The target is the DNA mimic protein DMP19 C-terminal domain-containing protein from Betaproteobacteria.

Target sequence: MEDLDYVLEVIEPWISQYLTHGAESLSQLEAVGVGVWLLDAEVNNGGFDQYYFNTRGALALETVQALRSIGAGEAASLLEAANKDVPILPLPDDREERIVKLEEIAESSRFASLETEYYRGREDRIALLAEYLRKSIGR

Starting antibody Fv: VH: QVQLVQSGAEVKKPGASVKVSCKASGYNFTDRPMNWVRQAPGQGLEWMGDIYPSVGTAQYDKKFQGRVTMTRDTSISTAYMELSRLRSDDTAVYYCARPNTPPYYEKNKNVWGQGTTVTVSS VL: DIQMTQSPSFLSASVGDRVTITCRASQGVFFFLAWYQQKPEKAPKRLIYAEDNLESGVPSRFSGSGSGTEFTLTISSLQPEDFATYYCQQSVYRPKTFGQGTKLEIK

Here is the predicted structure of the unmutated complex.
Amino acid sequence: MEDLDYVLEVIEPWISQYLTHGAESLSQLEAVGVGVWLLDAEVNNGGFDQYYFNTRGALALETVQALRSIGAGEAASLLEAANKDVPILPLPDDREERIVKLEEIAESSRFASLETEYYRGREDRIALLAEYLRKSIGR
Amino acid sequence: QVQLVQSGAEVKKPGASVKVSCKASGYNFTDRPMNWVRQAPGQGLEWMGDIYPSVGTAQYDKKFQGRVTMTRDTSISTAYMELSRLRSDDTAVYYCARPNTPPYYEKNKNVWGQGTTVTVSS
Amino acid sequence: DIQMTQSPSFLSASVGDRVTITCRASQGVFFFLAWYQQKPEKAPKRLIYAEDNLESGVPSRFSGSGSGTEFTLTISSLQPEDFATYYCQQSVYRPKTFGQGTKLEIK
Repeated sequence: MEDLDYVLEVIEPWISQYLTHGAESLSQLEAVGVGVWLLDAEVNNGGFDQYYFNTRGALALETVQALRSIGAGEAASLLEAANKDVPILPLPDDREERIVKLEEIAESSRFASLETEYYRGREDRIALLAEYLRKSIGR
Repeated sequence: QVQLVQSGAEVKKPGASVKVSCKASGYNFTDRPMNWVRQAPGQGLEWMGDIYPSVGTAQYDKKFQGRVTMTRDTSISTAYMELSRLRSDDTAVYYCARPNTPPYYEKNKNVWGQGTTVTVSS
Repeated sequence: DIQMTQSPSFLSASVGDRVTITCRASQGVFFFLAWYQQKPEKAPKRLIYAEDNLESGVPSRFSGSGSGTEFTLTISSLQPEDFATYYCQQSVYRPKTFGQGTKLEIK
């Protein structure tokens, strides 16, 4: 089974649980799978700004360690730096308050430079996540 | 206001190449990916690829792999899509687009170029 | 590749009708789903992003819903300017595939 197909098959129920019951409803393994996948999908789609706006950064702190655990050390360092630029994590549930918080850092954040390094793609994060999940669940 | 302005219509013969330009204004060009989408007459939208302007890295749909090259010139905020070895079924309108940004900032608003018609005929 | 299948491909309706268009993904794309409207000889215009969020300036008669692999665009009371072709698109993984389109015409 291809790495992407495998990851999506494994994490689908975990993403459903996350979307319904929030980040705190996930086990450690589930938070690794969901956290890494959400980061990769959001940042590749619209950068760190989109990641924090859409997810509120609810798993942002845990995802730093999750990335290290799967061997994605460069992405872990980039996310760690991005987290330090965000004024509060998780960001507010209220959409308008989230906008205000992100606008406060729009000109001072390192997001553009961190995104540049993220997009170089030196690490295959999906392959690393797939390998980690296969080992953790034995299939 | 965020704006994407594309180069003018092209008429080409089979076997030739075409290079379409897309000039961005109203936002920092290197902050967001640029997508290329085409639409053959009477057909649906077809994603071709995207480029991250800050690094110049591009990814293509496999059906165009080997014939398409996406590049940019950051000094003039312009993206390019070049399609080689043209065939009659490459006749389409080609769009650049920035569709992957939350709309809560004007600078992050989804926007499309006006389209560039490429006609390939013998 | 993630396949996006729209249903129906063609729809005939009257002004004032409630219209529903469905998009199904071959794999989970969750909230990475957008809806576009395209009028003849015009560039597409995004109506809905992140499955259910209205773009600025889009009339409230448009709404999106769905989950995981199945998504719906609804127009609650069809207006003359809504006759167009509608596309869904997933943007989670490359290629960022579009549905085949749904052409909405006046009955």

All structures and binding outcomes described here come from computation, not measurement.

The first mutant carries L:p.Gly28Leu in CDR-L1 (H: and L: mark the antibody's heavy and light chains, each numbered sequentially; target residues have no prefix). The glycine only grazes Leu8. Predicted affinity is essentially unchanged, although the leucine rests against Glu12. An edit is kept only if it improves on the parent sequence, the best design so far, so this one is dropped.

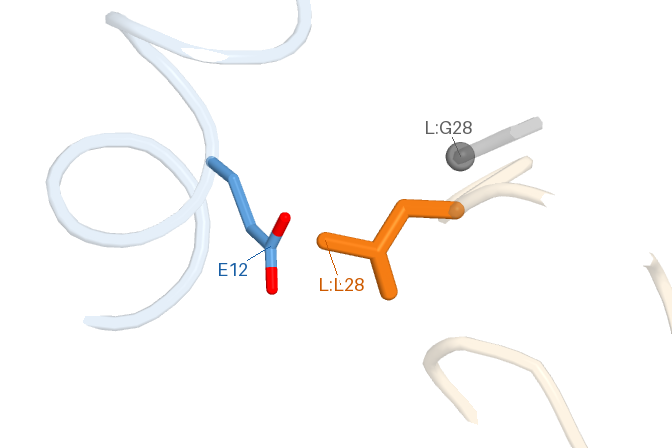
L:p.Gly28Leu beside Glu12, with the old residue gray, the new one orange and the target blue. Only one of the repeated predictions is pictured each time, with dashes for its possible hydrogen bonds; the text counts only contacts that most of the models share.

In CDR-H3, H:p.Pro102His replaces a proline lying against Gln50 and Phe53. The mutant ranks about level with the parent sequence. Histidine keeps Phe53 and trades Gln50 for Asp49, apparently an even exchange.

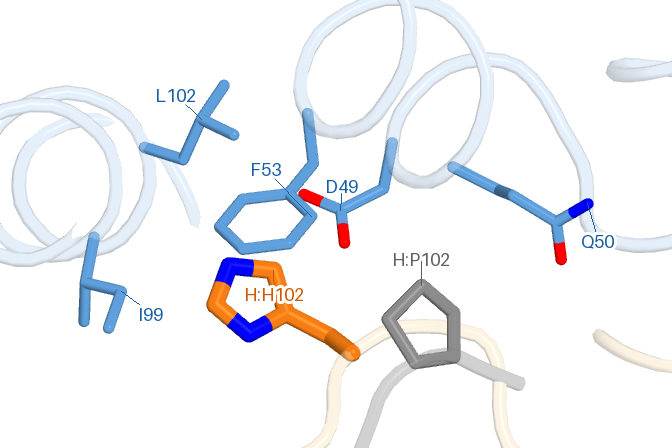
H:p.Pro102His with Asp49, Gln50 and Phe53.

H:p.Ser54Arg alters a CDR-H2 serine that touches Thr116 and hydrogen-bonds to it. Predicted binding is much weaker. The mutant cannot be placed reliably on the target, so crowding by the long, charged arginine is only a possible explanation.

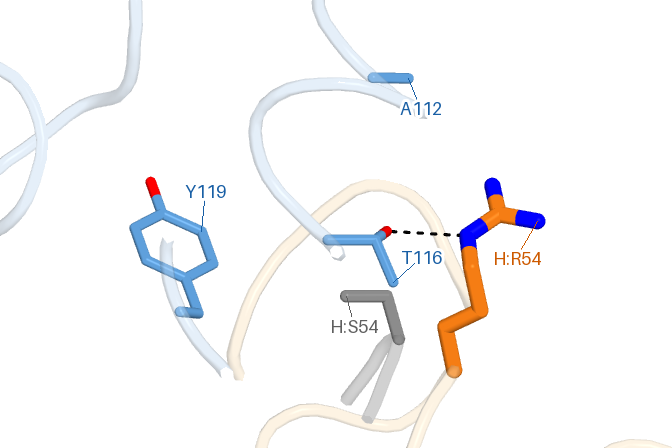
H:p.Ser54Arg near Ala112, Thr116 and Tyr119.

H:p.Pro102Leu returns to the proline that meets Gln50 and Phe53. Predicted affinity holds steady. Like histidine, leucine contacts Asp49 and Phe53, suggesting that several shapes can cover this patch.

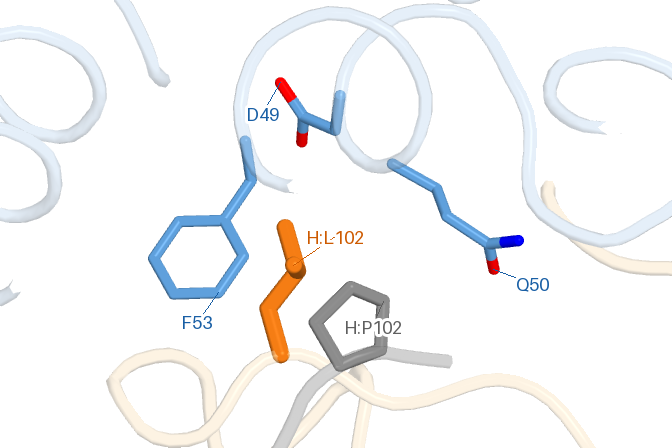
H:p.Pro102Leu with Asp49, Gln50 and Phe53.

In CDR-H2, H:p.Tyr52Leu replaces a tyrosine that leans on Tyr119 and hydrogen-bonds to the Asn44 backbone. The edit is computed to be unfavorable. Leucine finds no lasting contact, while L:Phe30 loses Glu12 and Trp37 and L:Tyr93 loses Leu4. The tyrosine may therefore help seat both chains.

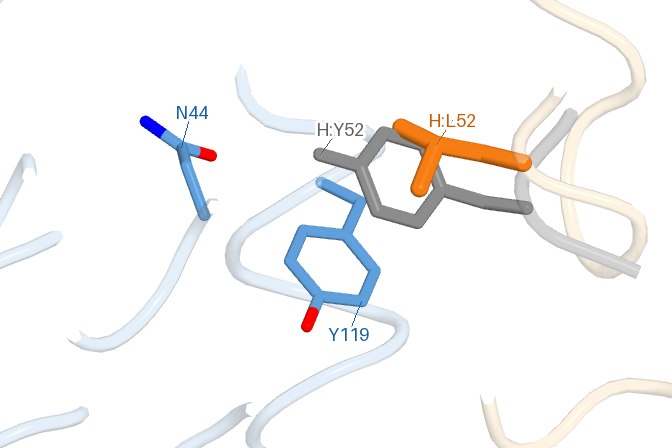
H:p.Tyr52Leu near Asn44 and Tyr119.

H:p.Tyr52Asn puts a small amide in place of the same tyrosine, which spans Asn44 and Tyr119. This mutant ranks far lower. Asparagine still touches Tyr119, and H:Pro103 gains Phe53, but the backbone hydrogen bond is gone. Polarity seems insufficient without the reach of the ring.

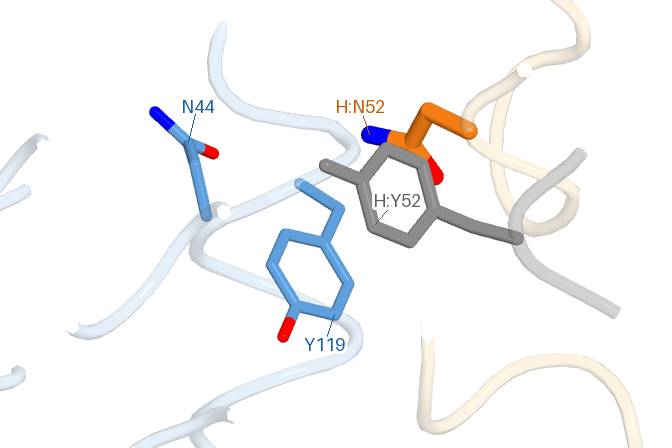
H:p.Tyr52Asn near Asn44 and Tyr119.

With H:p.Ser54Asp, the serine bonded to Thr116 becomes an acid. Predicted affinity decreases. Aspartate preserves both the hydrogen bond and the packing, and H:Tyr104 and L:Val92 add contacts, so the contacts do not explain the decline. One possibility is the cost of stripping water from a charged group.

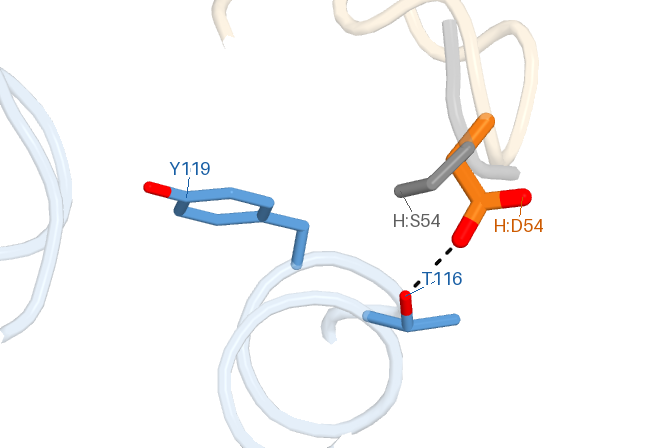
H:p.Ser54Asp beside Thr116 and Tyr119.

H:p.Asn100Thr changes a CDR-H3 asparagine that sits against Asn45. The edit is computed to be neutral. Threonine merely brushes Gln50, while H:Pro103 picks up Ile99, perhaps offsetting the lost contact.

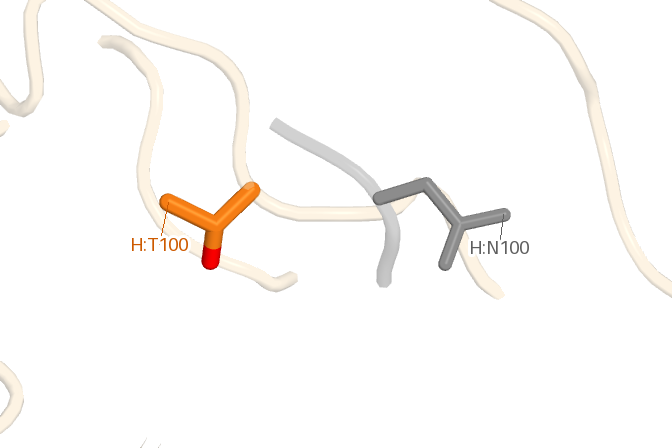
H:p.Asn100Thr, with the old binder laid onto the new pose and no target residue near enough to draw.

Further along CDR-H3, H:p.Lys107Arg replaces a lysine with no consistent target partner. Predicted binding stays about the same. Arginine forms a salt bridge with Glu103, and H:Thr101 and H:Pro103 gain packing, but L:Phe30 loses Glu12. The new ion pair may be worth little against competition from water.

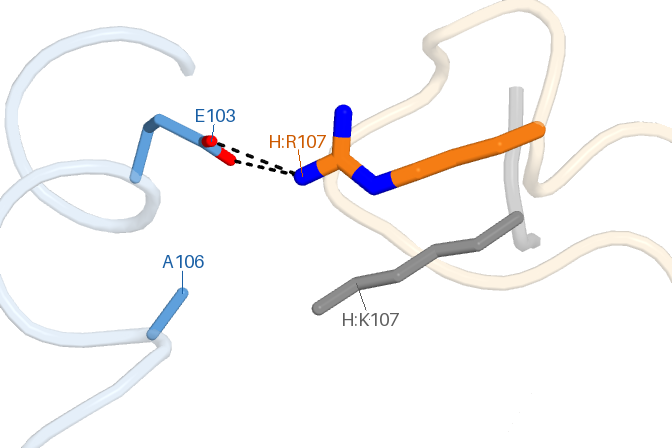
H:p.Lys107Arg near Glu103 and Ala106.

L:p.Phe31Tyr adds a hydroxyl to a CDR-L1 ring nestled against Leu19 and Leu38. Predicted affinity increases, and the mutant becomes the parent sequence. Tyrosine retains both leucines and also reaches Glu42, to which it hydrogen-bonds. The gain probably comes from adding a polar interaction at the edge of a hydrophobic patch while leaving the patch covered.

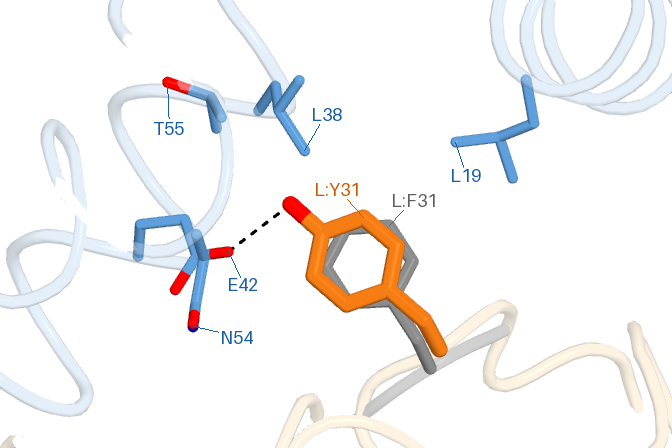
L:p.Phe31Tyr with Leu19, Leu38 and Glu42.

In CDR-H3, H:p.Thr101Lys replaces a threonine that makes no stable contact with the target. The mutant ranks higher and is carried forward as the parent sequence. Lysine lies along Asp49 and forms salt bridges with Asp49 and Glu115, while H:Arg32 gives up its own bridge to Asp49. Among other shifts, H:Tyr105 gains a hydrogen bond to Glu103. A long, positive side chain likely suits this site because it can reach both acids.

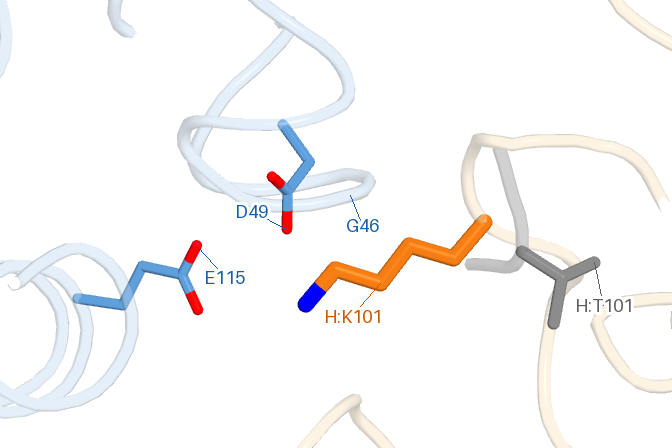
H:p.Thr101Lys with Gly46, Asp49 and Glu115.

H:p.Tyr104Glu exchanges a CDR-H3 ring resting on Phe53 for a carboxylate. Predicted affinity decreases sharply. Glutamate leaves Phe53 and only skims Glu103, and H:Tyr105 loses its hydrogen bond to that residue. Lost aromatic packing and repulsion between acids plausibly outweigh new contacts elsewhere with Gly46 and Arg95.

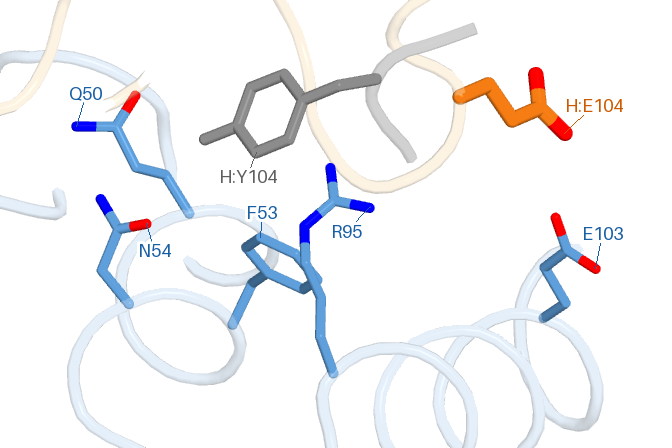
H:p.Tyr104Glu near Phe53, Arg95 and Glu103.

H:p.Lys101Leu substitutes a nonpolar side chain for the lysine bridging Asp49 and Glu115. Predicted binding is weaker. Leucine has no persistent partner, the hydrogen bond from H:Ser54 to Thr116 disappears, and L:Phe30 loses Leu19. Since neither threonine nor leucine engages the acids, charge and reach appear to be what lysine contributes.

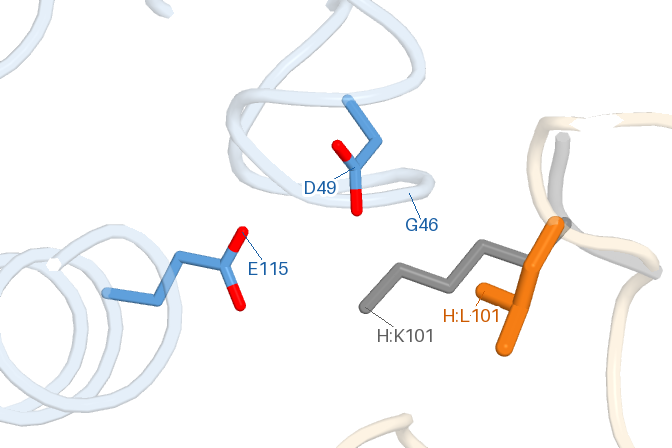
H:p.Lys101Leu with Gly46, Asp49 and Glu115.

H:p.Tyr52Gly removes the side chain that joins the Asn44 backbone and Tyr119. The edit is computed to be strongly unfavorable. No trustworthy bound arrangement emerges, but the result agrees with the leucine and asparagine mutants in suggesting a need for tyrosine's ring and hydroxyl.

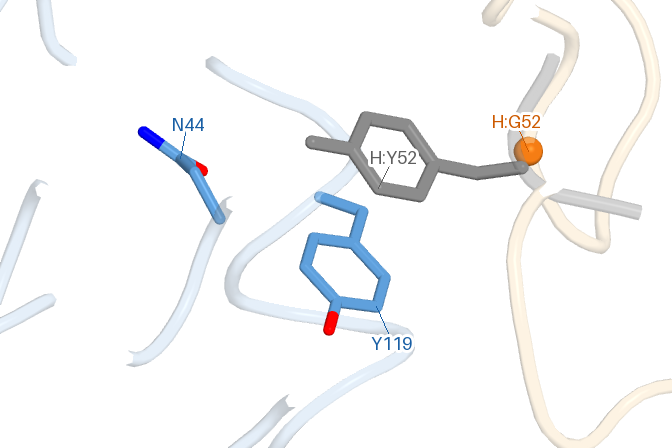
H:p.Tyr52Gly laid onto the parent sequence's pose, with Asn44 and Tyr119.

In CDR-L3, L:p.Tyr93Arg replaces a tyrosine in contact with Leu4, Leu8 and Trp37. Predicted binding is stronger, and the edit joins the parent sequence. Of those partners arginine keeps only Leu4, but it adds a salt bridge to Asp5. Nearby, Asn45 gains a hydrogen bond with L:Lys96 and loses one with L:Ser91. Arginine probably fits because its aliphatic stem can meet the leucine while its charged tip pairs with the acid.

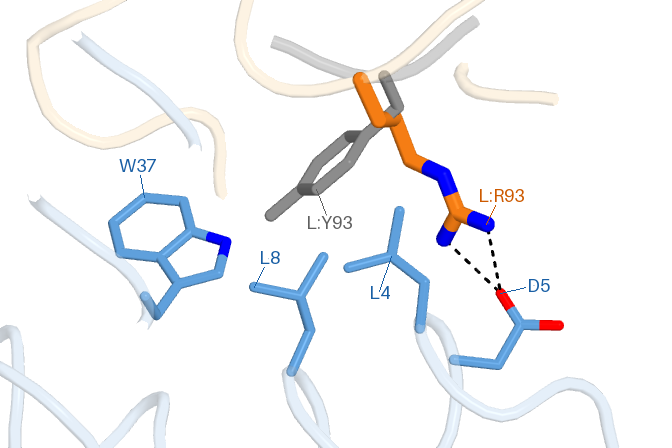
L:p.Tyr93Arg with Leu4, Asp5, Leu8 and Trp37.

L:p.Gly28Arg revisits the CDR-L1 glycine, which now lightly touches Glu12. The mutant ranks far lower. Arginine lies against Glu12 and forms a salt bridge with it, and the loop's aromatic residues gain some contacts. However, L:Tyr31 loses Leu19 and Asn54, and H:Lys101 loses its bridge to Glu115. Because leucine is tolerated here in the starting design, merely adding a side chain is an unlikely cause. The new ion pair may instead pull the interface out of register.

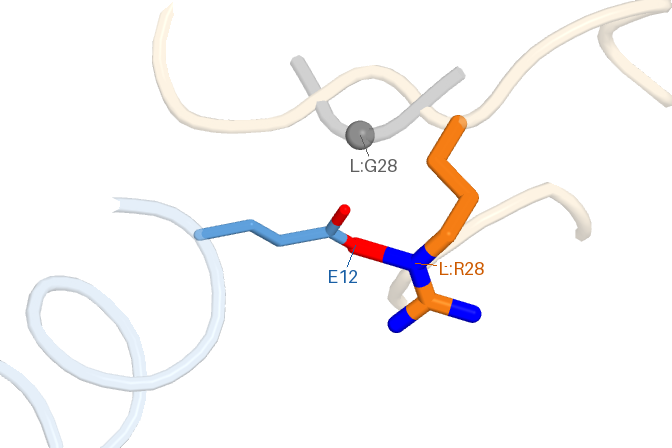
L:p.Gly28Arg beside Glu12.

In CDR-H2, H:p.Val55Ser changes a valine that meets Thr116, Tyr119 and Arg120. Predicted affinity hardly moves, and the parent sequence keeps its valine. Serine retains only Tyr119 and H:Pro103 loses Glu103, but a new hydrogen bond from H:Thr57 to the Tyr119 backbone may compensate.

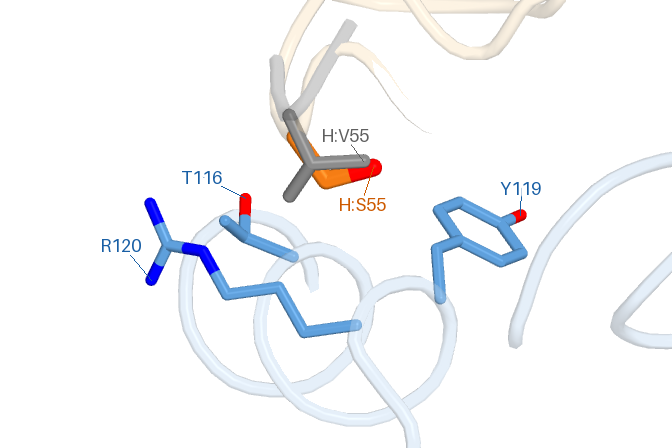
H:p.Val55Ser with Thr116, Tyr119 and Arg120.

The best design overall is H:p.Thr101Lys/L:p.Phe31Tyr/L:p.Tyr93Arg. It ranks far higher than the starting antibody, and its interface is modelled with confidence.

Final sequence: VH: QVQLVQSGAEVKKPGASVKVSCKASGYNFTDRPMNWVRQAPGQGLEWMGDIYPSVGTAQYDKKFQGRVTMTRDTSISTAYMELSRLRSDDTAVYYCARPNKPPYYEKNKNVWGQGTTVTVSS VL: DIQMTQSPSFLSASVGDRVTITCRASQGVFYFLAWYQQKPEKAPKRLIYAEDNLESGVPSRFSGSGSGTEFTLTISSLQPEDFATYYCQQSVRRPKTFGQGTKLEIK

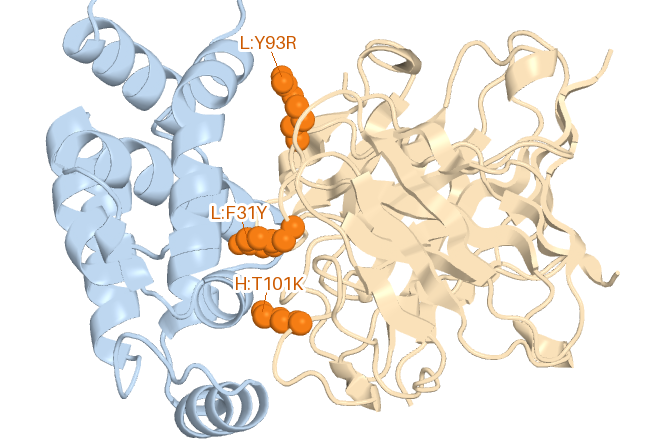
The final complex, with the target pale blue, the binder pale orange and the side chains that differ from the start as orange spheres.

Against this target, the predictions favor aromatic packing supported by well-placed positive charges. In the light chain, L:Phe30, L:Tyr31, L:Phe32 and L:Val92 cover the hydrophobic surface formed by Ile15, Leu19, Trp37 and Leu38, with tyrosine preferred at L:31, where it also bonds to Glu42. In the heavy chain, they favor H:Tyr52 spanning Asn44 and Tyr119, the ring of H:Tyr104 on Phe53, and the small, neutral H:Ser54 beside Thr116. Long basic side chains are preferred at H:101, facing Asp49 and Glu115, and at L:93, facing Asp5.

Positions H:55, H:100, H:102 and H:107 accept the replacements tried without a predicted gain. The predictions argue against shrinking H:Tyr52, placing either charge at H:54, making H:101 nonpolar, or putting an acid at H:104 or arginine at L:28. A new salt bridge is not enough by itself: the predictions favor it where the main packing and the other key ion pairs stay in place.